Changes to an antibody Fv at the surface of KLRG1

Target, killer cell lectin-like receptor subfamily G member 1 (KLRG1): MGYDGRCYYFSNGTRNWNESLEFCSSLDASLVIIKTKSDLEIINRYKEHFYYWIGLAKGAEGWRWVDGSPFTNDIITLENEAPNLNCGYLNTEKIVTIACESLRRWICIRDVNPTFGPSRAAS
Starting Fv, heavy (H:) and light (L:) variable domains: VH: DVQLVESGGGLVQPGGSRKLSCAASGFTFSKHFMHWVRQAPEKGLEWVAYIFMSDKFKYYADTVKGRFTISRDNPKNTLFLQMTSLRSEDTAMYYCAREGIGGFIMHEYMDVWGAGTTVTVSS VL: DIQLTQSPASLAVSLGQRVTISCRASESVNEEGDNELQWYQQKPGQPPKLLIYATSNLHSGVPARFSGSGSGTDFSLNIHPVEEDDIAMYFCQQRHGRTWTFGGGTKLEIK

Structure prediction before any mutation:
Amino acid sequence: MGYDGRCYYFSNGTRNWNESLEFCSSLDASLVIIKTKSDLEIINRYKEHFYYWIGLAKGAEGWRWVDGSPFTNDIITLENEAPNLNCGYLNTEKIVTIACESLRRWICIRDVNPTFGPSRAAS
Amino acid sequence: DVQLVESGGGLVQPGGSRKLSCAASGFTFSKHFMHWVRQAPEKGLEWVAYIFMSDKFKYYADTVKGRFTISRDNPKNTLFLQMTSLRSEDTAMYYCAREGIGGFIMHEYMDVWGAGTTVTVSS
Amino acid sequence: DIQLTQSPASLAVSLGQRVTISCRASESVNEEGDNELQWYQQKPGQPPKLLIYATSNLHSGVPARFSGSGSGTDFSLNIHPVEEDDIAMYFCQQRHGRTWTFGGGTKLEIK
Repeated sequence: MGYDGRCYYFSNGTRNWNESLEFCSSLDASLVIIKTKSDLEIINRYKEHFYYWIGLAKGAEGWRWVDGSPFTNDIITLENEAPNLNCGYLNTEKIVTIACESLRRWICIRDVNPTFGPSRAAS
Repeated sequence: DVQLVESGGGLVQPGGSRKLSCAASGFTFSKHFMHWVRQAPEKGLEWVAYIFMSDKFKYYADTVKGRFTISRDNPKNTLFLQMTSLRSEDTAMYYCAREGIGGFIMHEYMDVWGAGTTVTVSS
Repeated sequence: DIQLTQSPASLAVSLGQRVTISCRASESVNEEGDNELQWYQQKPGQPPKLLIYATSNLHSGVPARFSGSGSGTDFSLNIHPVEEDDIAMYFCQQRHGRTWTFGGGTKLEIK
């Protein structure tokens, strides 16, 4: 589903955070990044009552989105920070931190290019 | 044309080893998850192993865990199955299969299959 | 482990008749949205090929006389009208977590 030059893909199954990231990469996509209220509004429109991995993880330099940009509390806040809870998923209102090995649904995002589809073309 | 061609089958003694190859063409191999599936003579299909885009994520059926290793060489567009400690019940036609993804919800299935290669473990 | 039980194991029908093949899962996978049941056809001497994905979606090039339905633990493949080209084994398949499971197969023959 495309919005503002982006396509969103919502999983039906579950995987851990790193598996989900590689799955998105196979579609020339990444785990979703939330940088604006508009991003969040689009996601909430299509997300049902399920909770989804997003492209946010904690590394040596703190919480960062998968594009390398740092996380800020401007749009959305983190919940349940603790040691070893290094990956984030989206609930209804907040990002919740949990172990990266947990199994969750995930959301991929890809920049739309009408000339090129995903490398794993859908049938 | 999308094509998968298995090779490396043949007759092997119990306890022996064998390495199967699957040559891929007509698609971007490095962006697809791959499977091995086997079929004993006049029997049904049994999933054997699954690999993501690299050797980082690999999964096996319980019947082969510890004995078989799935791997891939992306520059050579080749999938492998290393089999060791072979038993008579491993006698089967071995297929490689490409994982496809369809629909907005990212449904997963095996959309392209090779013709198979036969491994016979003599008693 | 989820097991898939197909019935019948084999059947023979006349051309033009309706065939229904059942696939029953030992556990439901719907709780996490993992209700992706696939159907594959394997004609004599050929590798399997995908017919239906995610319970009811026809794969590209599959004739409309094939259809799928079901939910929870009970799924069906329908063929109507049956044609000679449909002589094959039929397998259902699901993913559960990190493993993949096939049903035992159903052999379709023409009387």

KLRG1 is an inhibitory receptor found on T cells and natural killer cells. Residues are numbered sequentially along each chain shown, and only binder residues carry the H: or L: prefix. Every structure here is a computed model, and every verdict on binding is inferred from such models; nothing was measured.

The modelled site mixes greasy and charged ground. Target Tyr9, Phe10, Phe23, Leu27 and Trp106 form a largely nonpolar area, which H:Met106 in CDR-H3 covers. Beside it, Arg15, Glu19 and Glu22 offer charge and hydrogen bonds, mostly to CDR-H2: H:Tyr50 bonds to Arg15, H:Tyr59 bonds to Glu19, and H:Phe52 and H:Phe57 pack nearby. H:Lys31 pairs with Asp28. The light chain sits at the edge, near Asn12, Thr14, Arg15 and Glu19. Each step below is tried on the current lead, which at first is the starting Fv.

1. The first swap is L:Gly33→Asp, in CDR-L1. It is predicted to be neutral, and the current lead stays. In the lead, the backbone of L:Gly33 hydrogen-bonds to target Asn12; L:Asp33 has no steady contact with the target. Since losing that bond costs nothing visible, it probably contributes little to the computed binding.

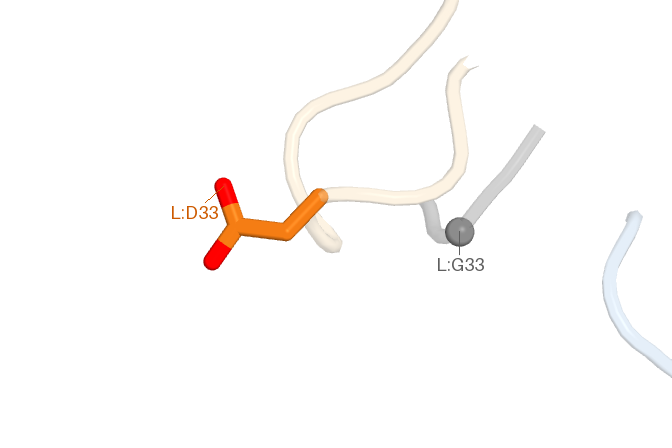
L:Gly33→Asp, with the old side chain in gray and the new one in orange; target residues are blue in these close-ups, but none lies near enough to be drawn here. Throughout, dashed lines are the polar contacts of just the one model drawn; the discussion ignores those that don't recur across predictions.

2. Next comes H:Ser54→Ala, in CDR-H2. This is predicted to be strongly deleterious, so the lead is kept. H:Ser54 uses its backbone to hydrogen-bond to target Glu22, whereas the model of the alanine variant is too uncertain to read contacts from. Alanine has a backbone that could make the same bond, so the contacts alone do not explain the size of the loss.

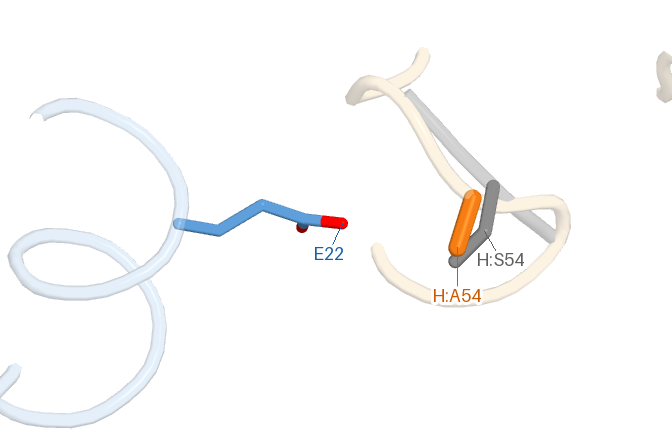
H:Ser54→Ala beside target Glu22.

3. Three heavy-chain swaps arrive together: H:Ser54→Arg in CDR-H2, with H:Gly100→Tyr and H:Ile101→Trp in CDR-H3. The combination ranks worse and is set aside. H:Arg54 replaces the backbone bond with a salt bridge to target Glu22, but H:Met53 loses its own backbone bond to that residue. H:Trp101 still packs on Phe23, reaching Ser26 and Leu27 instead of Arg120, while position 100 touches nothing steadily before or after. The larger side chains may disturb the loops, though the step cannot say which swap is responsible.

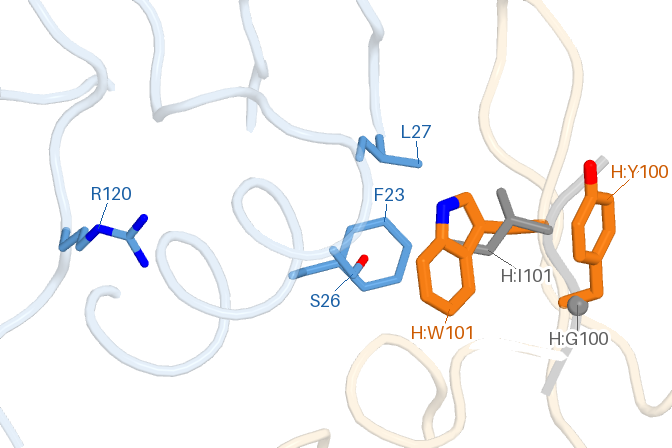
H:Ile101→Trp and H:Gly100→Tyr near target Phe23, Ser26, Leu27 and Arg120.

4. This step joins H:Gly100→His and H:His107→Asn, both in CDR-H3, with L:Arg95→Gln in CDR-L3. Computed binding is essentially unchanged, and the lead remains. Position 100 again lacks a steady contact, and position 107 only grazes target Asn12 with either residue. L:Arg95 lies close to target Arg15, two like charges side by side; L:Gln95 removes that clash but makes only a marginal contact itself. Relieving the repulsion brings no visible gain, perhaps because these positions sit at the margin of the interface.

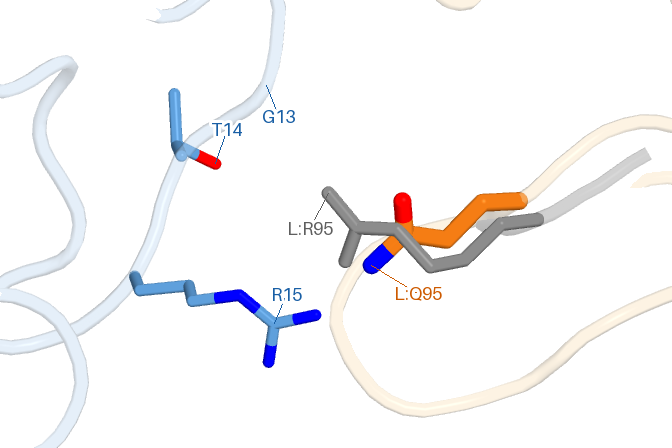
L:Arg95→Gln near target Gly13, Thr14 and Arg15.

5. H:Phe33→Leu, in CDR-H1, is tried alone. It ranks level with the current lead, which is not replaced. H:Phe33 packs on target Phe23 and Arg120; H:Leu33 keeps Phe23 and gives up Arg120. Around it, H:Lys31 loses its bond to the backbone of Ser25, while H:Ser54 gains a side-chain bond to Glu22. A flexible nonpolar side chain seems able to stand in for the aromatic ring here.

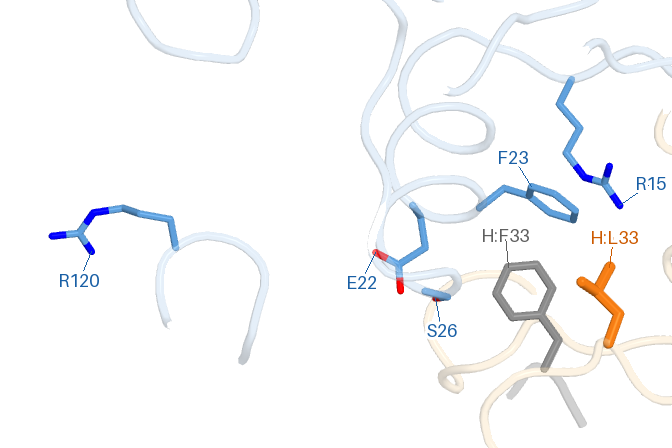
H:Phe33→Leu among target Arg15, Glu22, Phe23, Ser26 and Arg120.

6. The same residue is now changed to proline, H:Phe33→Pro. The swap is predicted to impair binding severely, and the lead stands. The contacts of H:Phe33 with target Phe23 and Arg120 have no dependable counterpart, because the variant's placement on the target is unreliable. Proline is nonpolar, as leucine is, but its rigid ring restricts the backbone, which may be what CDR-H1 cannot accommodate.

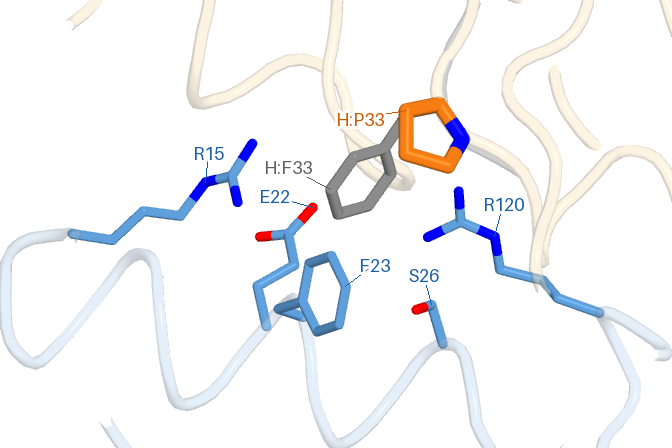
H:Phe33→Pro, laid onto the earlier pose, with target Arg15, Glu22, Phe23, Ser26 and Arg120.

7. H:Tyr50→Ala removes a large side chain from CDR-H2. Computed binding goes down sharply, and the change is not carried forward. H:Tyr50 hydrogen-bonds to target Arg15, and the alanine model gives no trustworthy interface to set against it. Alanine has neither the hydroxyl nor the reach to replace that bond, a likely part of the loss.

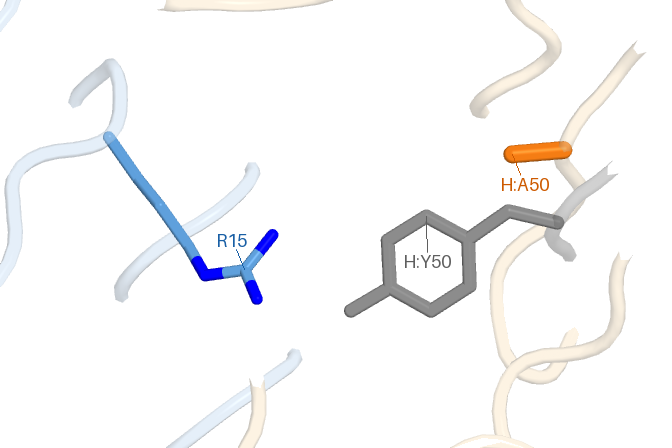
H:Tyr50→Ala beside target Arg15.

8. H:Ile101→Val trims one carbon from a CDR-H3 side chain. It is predicted to be beneficial and becomes the current lead. H:Ile101 packs on target Phe23 and Arg120; H:Val101 holds on to Phe23 and trades Arg120 for Leu27 and Ala122. The smaller side chain may settle better against these nonpolar neighbours.

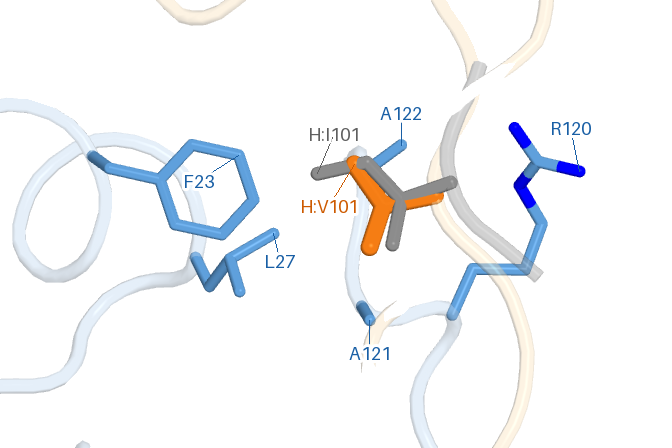
H:Ile101→Val near target Phe23, Leu27, Arg120, Ala121 and Ala122.

9. With H:Val101 in place, CDR-H2 is revisited through H:Ser54→Gln. This ranks far worse, leaving the lead as it was. In this lead H:Ser54 makes only a slight contact with target Glu22, and the glutamine variant yields no reliable pose. Glutamine is polar but bulkier than serine, so crowding is possible; the contacts do not settle it.

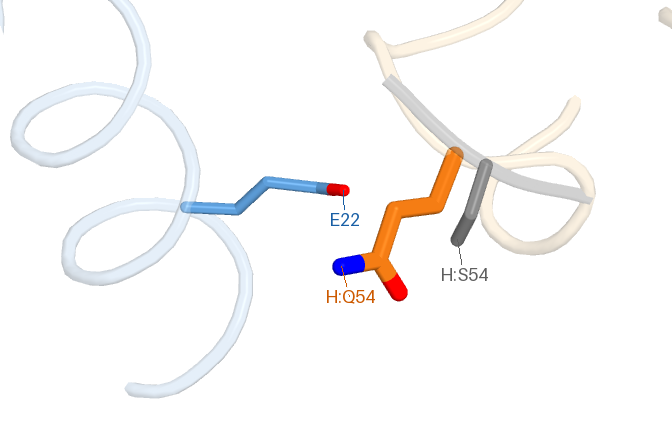
H:Ser54→Gln beside target Glu22.

10. Three swaps are made at once: H:Glu99→His and H:Met106→Leu in CDR-H3, and L:Arg98→His in CDR-L3. Together they are predicted to strengthen binding, and all three are carried forward. H:Leu106 stays on target Tyr9, Phe10, Ser11 and Phe23, adds Leu27, drops Trp106 and Cys108, and keeps its backbone pairing with Phe10. L:His98 exchanges a salt bridge with Glu19 for a hydrogen bond, and position 99 has only faint contact either way. Leucine suits a nonpolar area, but the gain belongs to the set, not to any one member.

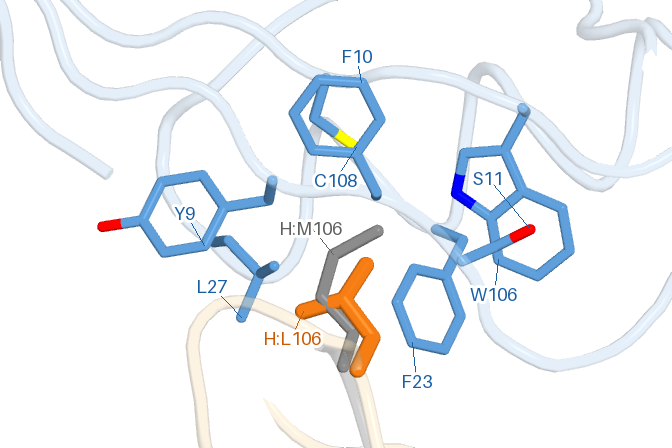
H:Met106→Leu among target Tyr9, Phe10, Ser11, Phe23, Leu27, Trp106 and Cys108.

11. H:Leu106→Asp puts a charge at the centre of that contact. It is predicted to weaken binding greatly, and the lead is retained. H:Asp106 touches only Ser11 and Phe23 and bonds to the backbone of target Asn12, losing Tyr9, Phe10 and Leu27. The backbone pairings of H:Leu106 and H:Phe104 with Phe10 go too. Burying a negative charge against greasy residues is probably costly, and one new bond does not make up for it.

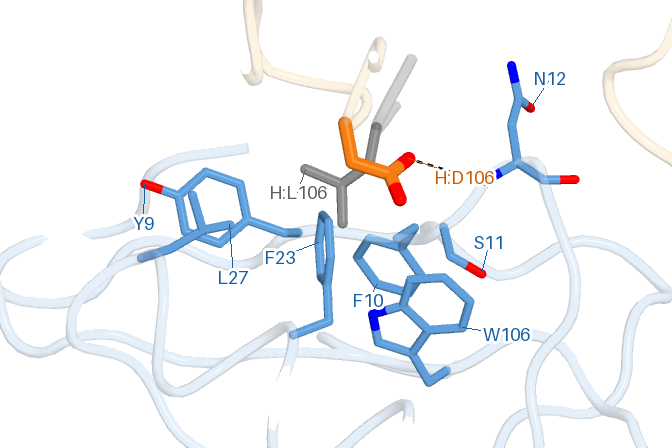
H:Leu106→Asp among target Tyr9, Phe10, Ser11, Asn12, Phe23, Leu27 and Trp106.

12. H:Ser54→Gly strips the side chain from position 54. The result is predicted to be neutral, so the lead does not change. Both residues hydrogen-bond to target Glu22 through the backbone. Glycine preserves that contact, which may be why the serine side chain is not missed here.

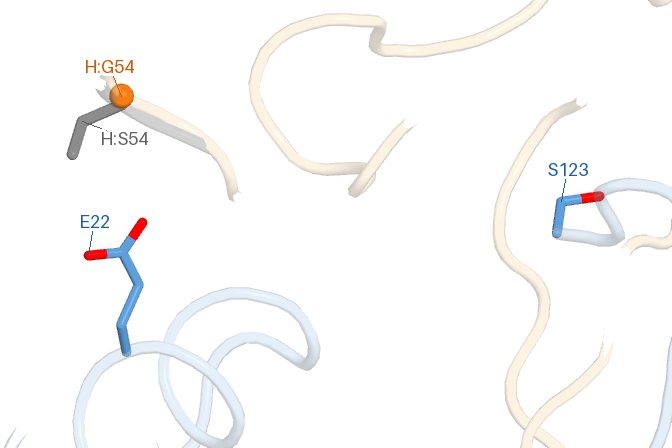
H:Ser54→Gly with target Glu22 and Ser123.

13. H:Thr28→Trp and H:Phe33→Leu in CDR-H1 are combined with L:Glu36→Tyr in CDR-L1. The trio ranks worse and is dropped. Position 28 has no steady target contact before or after, and H:Leu33 still packs on Phe23. L:Glu36, however, hydrogen-bonds to target Asn12, while L:Tyr36 scarcely meets it. That lost bond is a plausible contributor, particularly as H:Phe33→Leu alone was neutral in an earlier lead, but the swaps are not separated.

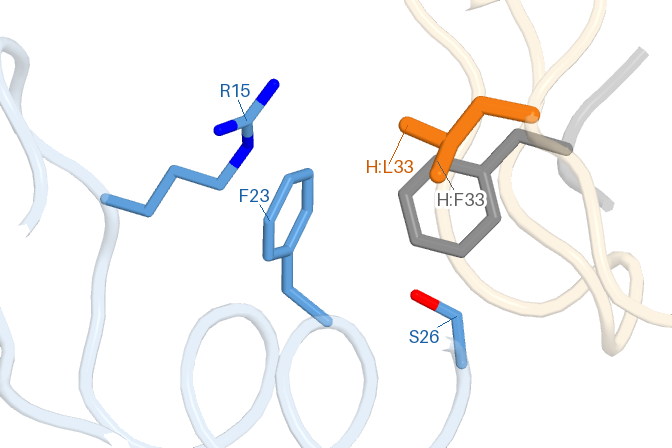
H:Phe33→Leu near target Arg15, Phe23 and Ser26.

14. H:Phe52→Tyr adds a hydroxyl to a CDR-H2 ring. Computed binding goes up, and the tyrosine enters the current lead. H:Phe52 packs on target Arg15, Glu19 and Glu22; H:Tyr52 still packs on the two glutamates and now hydrogen-bonds to Arg15. Keeping the aromatic ring while adding a polar group appears to fit this charged patch.

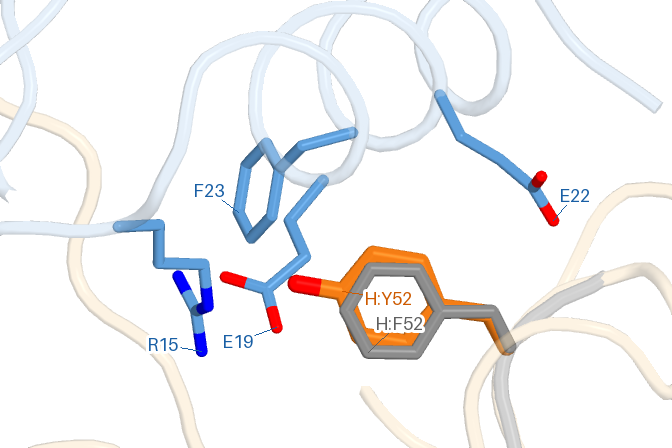
H:Phe52→Tyr among target Arg15, Glu19, Glu22 and Phe23.

15. H:Leu106→Gly empties the central CDR-H3 position. It is predicted to be highly deleterious, and the lead is unchanged. H:Leu106 packs on Tyr9, Phe10, Ser11, Phe23, Leu27 and Trp106; H:Gly106 retains only a backbone bond to target Tyr9. H:His107 picks up a bond to Asn12, but with no side chain at 106 the nonpolar area is left uncovered, which likely accounts for much of the loss.

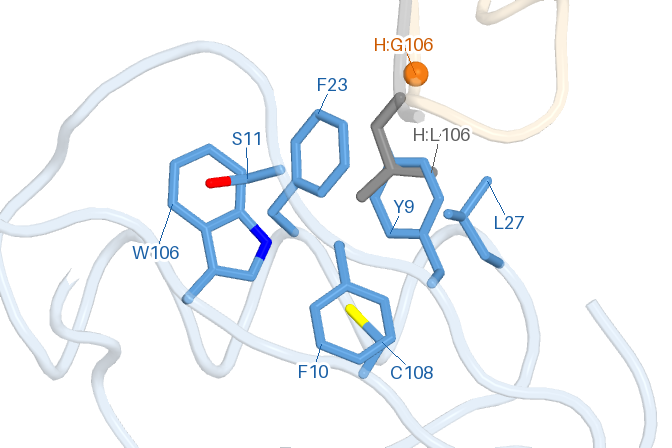
H:Leu106→Gly among target Tyr9, Phe10, Ser11, Phe23, Leu27, Trp106 and Cys108.

The best design overall is therefore the lead from step 14, carrying H:Phe52→Tyr, H:Glu99→His, H:Ile101→Val, H:Met106→Leu and L:Arg98→His. It ranks far better than the starting Fv, with a confidently modelled interface, though whether it binds remains untested.

Final Fv: VH: DVQLVESGGGLVQPGGSRKLSCAASGFTFSKHFMHWVRQAPEKGLEWVAYIYMSDKFKYYADTVKGRFTISRDNPKNTLFLQMTSLRSEDTAMYYCARHGVGGFILHEYMDVWGAGTTVTVSS VL: DIQLTQSPASLAVSLGQRVTISCRASESVNEEGDNELQWYQQKPGQPPKLLIYATSNLHSGVPARFSGSGSGTDFSLNIHPVEEDDIAMYFCQQRHGHTWTFGGGTKLEIK

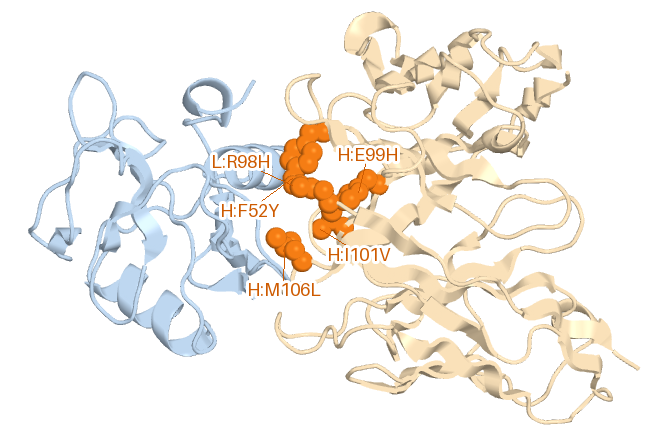
The whole final complex, with the target in pale blue, the binder in pale orange, and the side chains that differ from the start as orange spheres.

What does this target want from a binder? The predictions favor a nonpolar side chain at H:106, set against Tyr9, Phe10, Phe23 and Leu27; methionine and leucine both serve, while a charge or an empty position there is heavily penalized. At H:101, compact valine is preferred to isoleucine, and tryptophan was seen only within a losing combination. H:33 accepts phenylalanine or, on its own, leucine, but not proline.

Around Arg15 and the two glutamates, the predictions favor aromatic rings that also carry a hydroxyl: H:Tyr50, which should not be cut back to alanine, and H:Tyr52. H:54 is best left as serine or glycine. Alanine and glutamine fail there for reasons the contacts leave open, and arginine is unproven because it came with other swaps.

The light chain plays a smaller part. L:33 tolerates change, L:95 changed without penalty in company, and histidine at L:98 belongs to a winning set without being singled out. Keeping L:Glu36 near Asn12 looks prudent, though its replacement was never tested alone.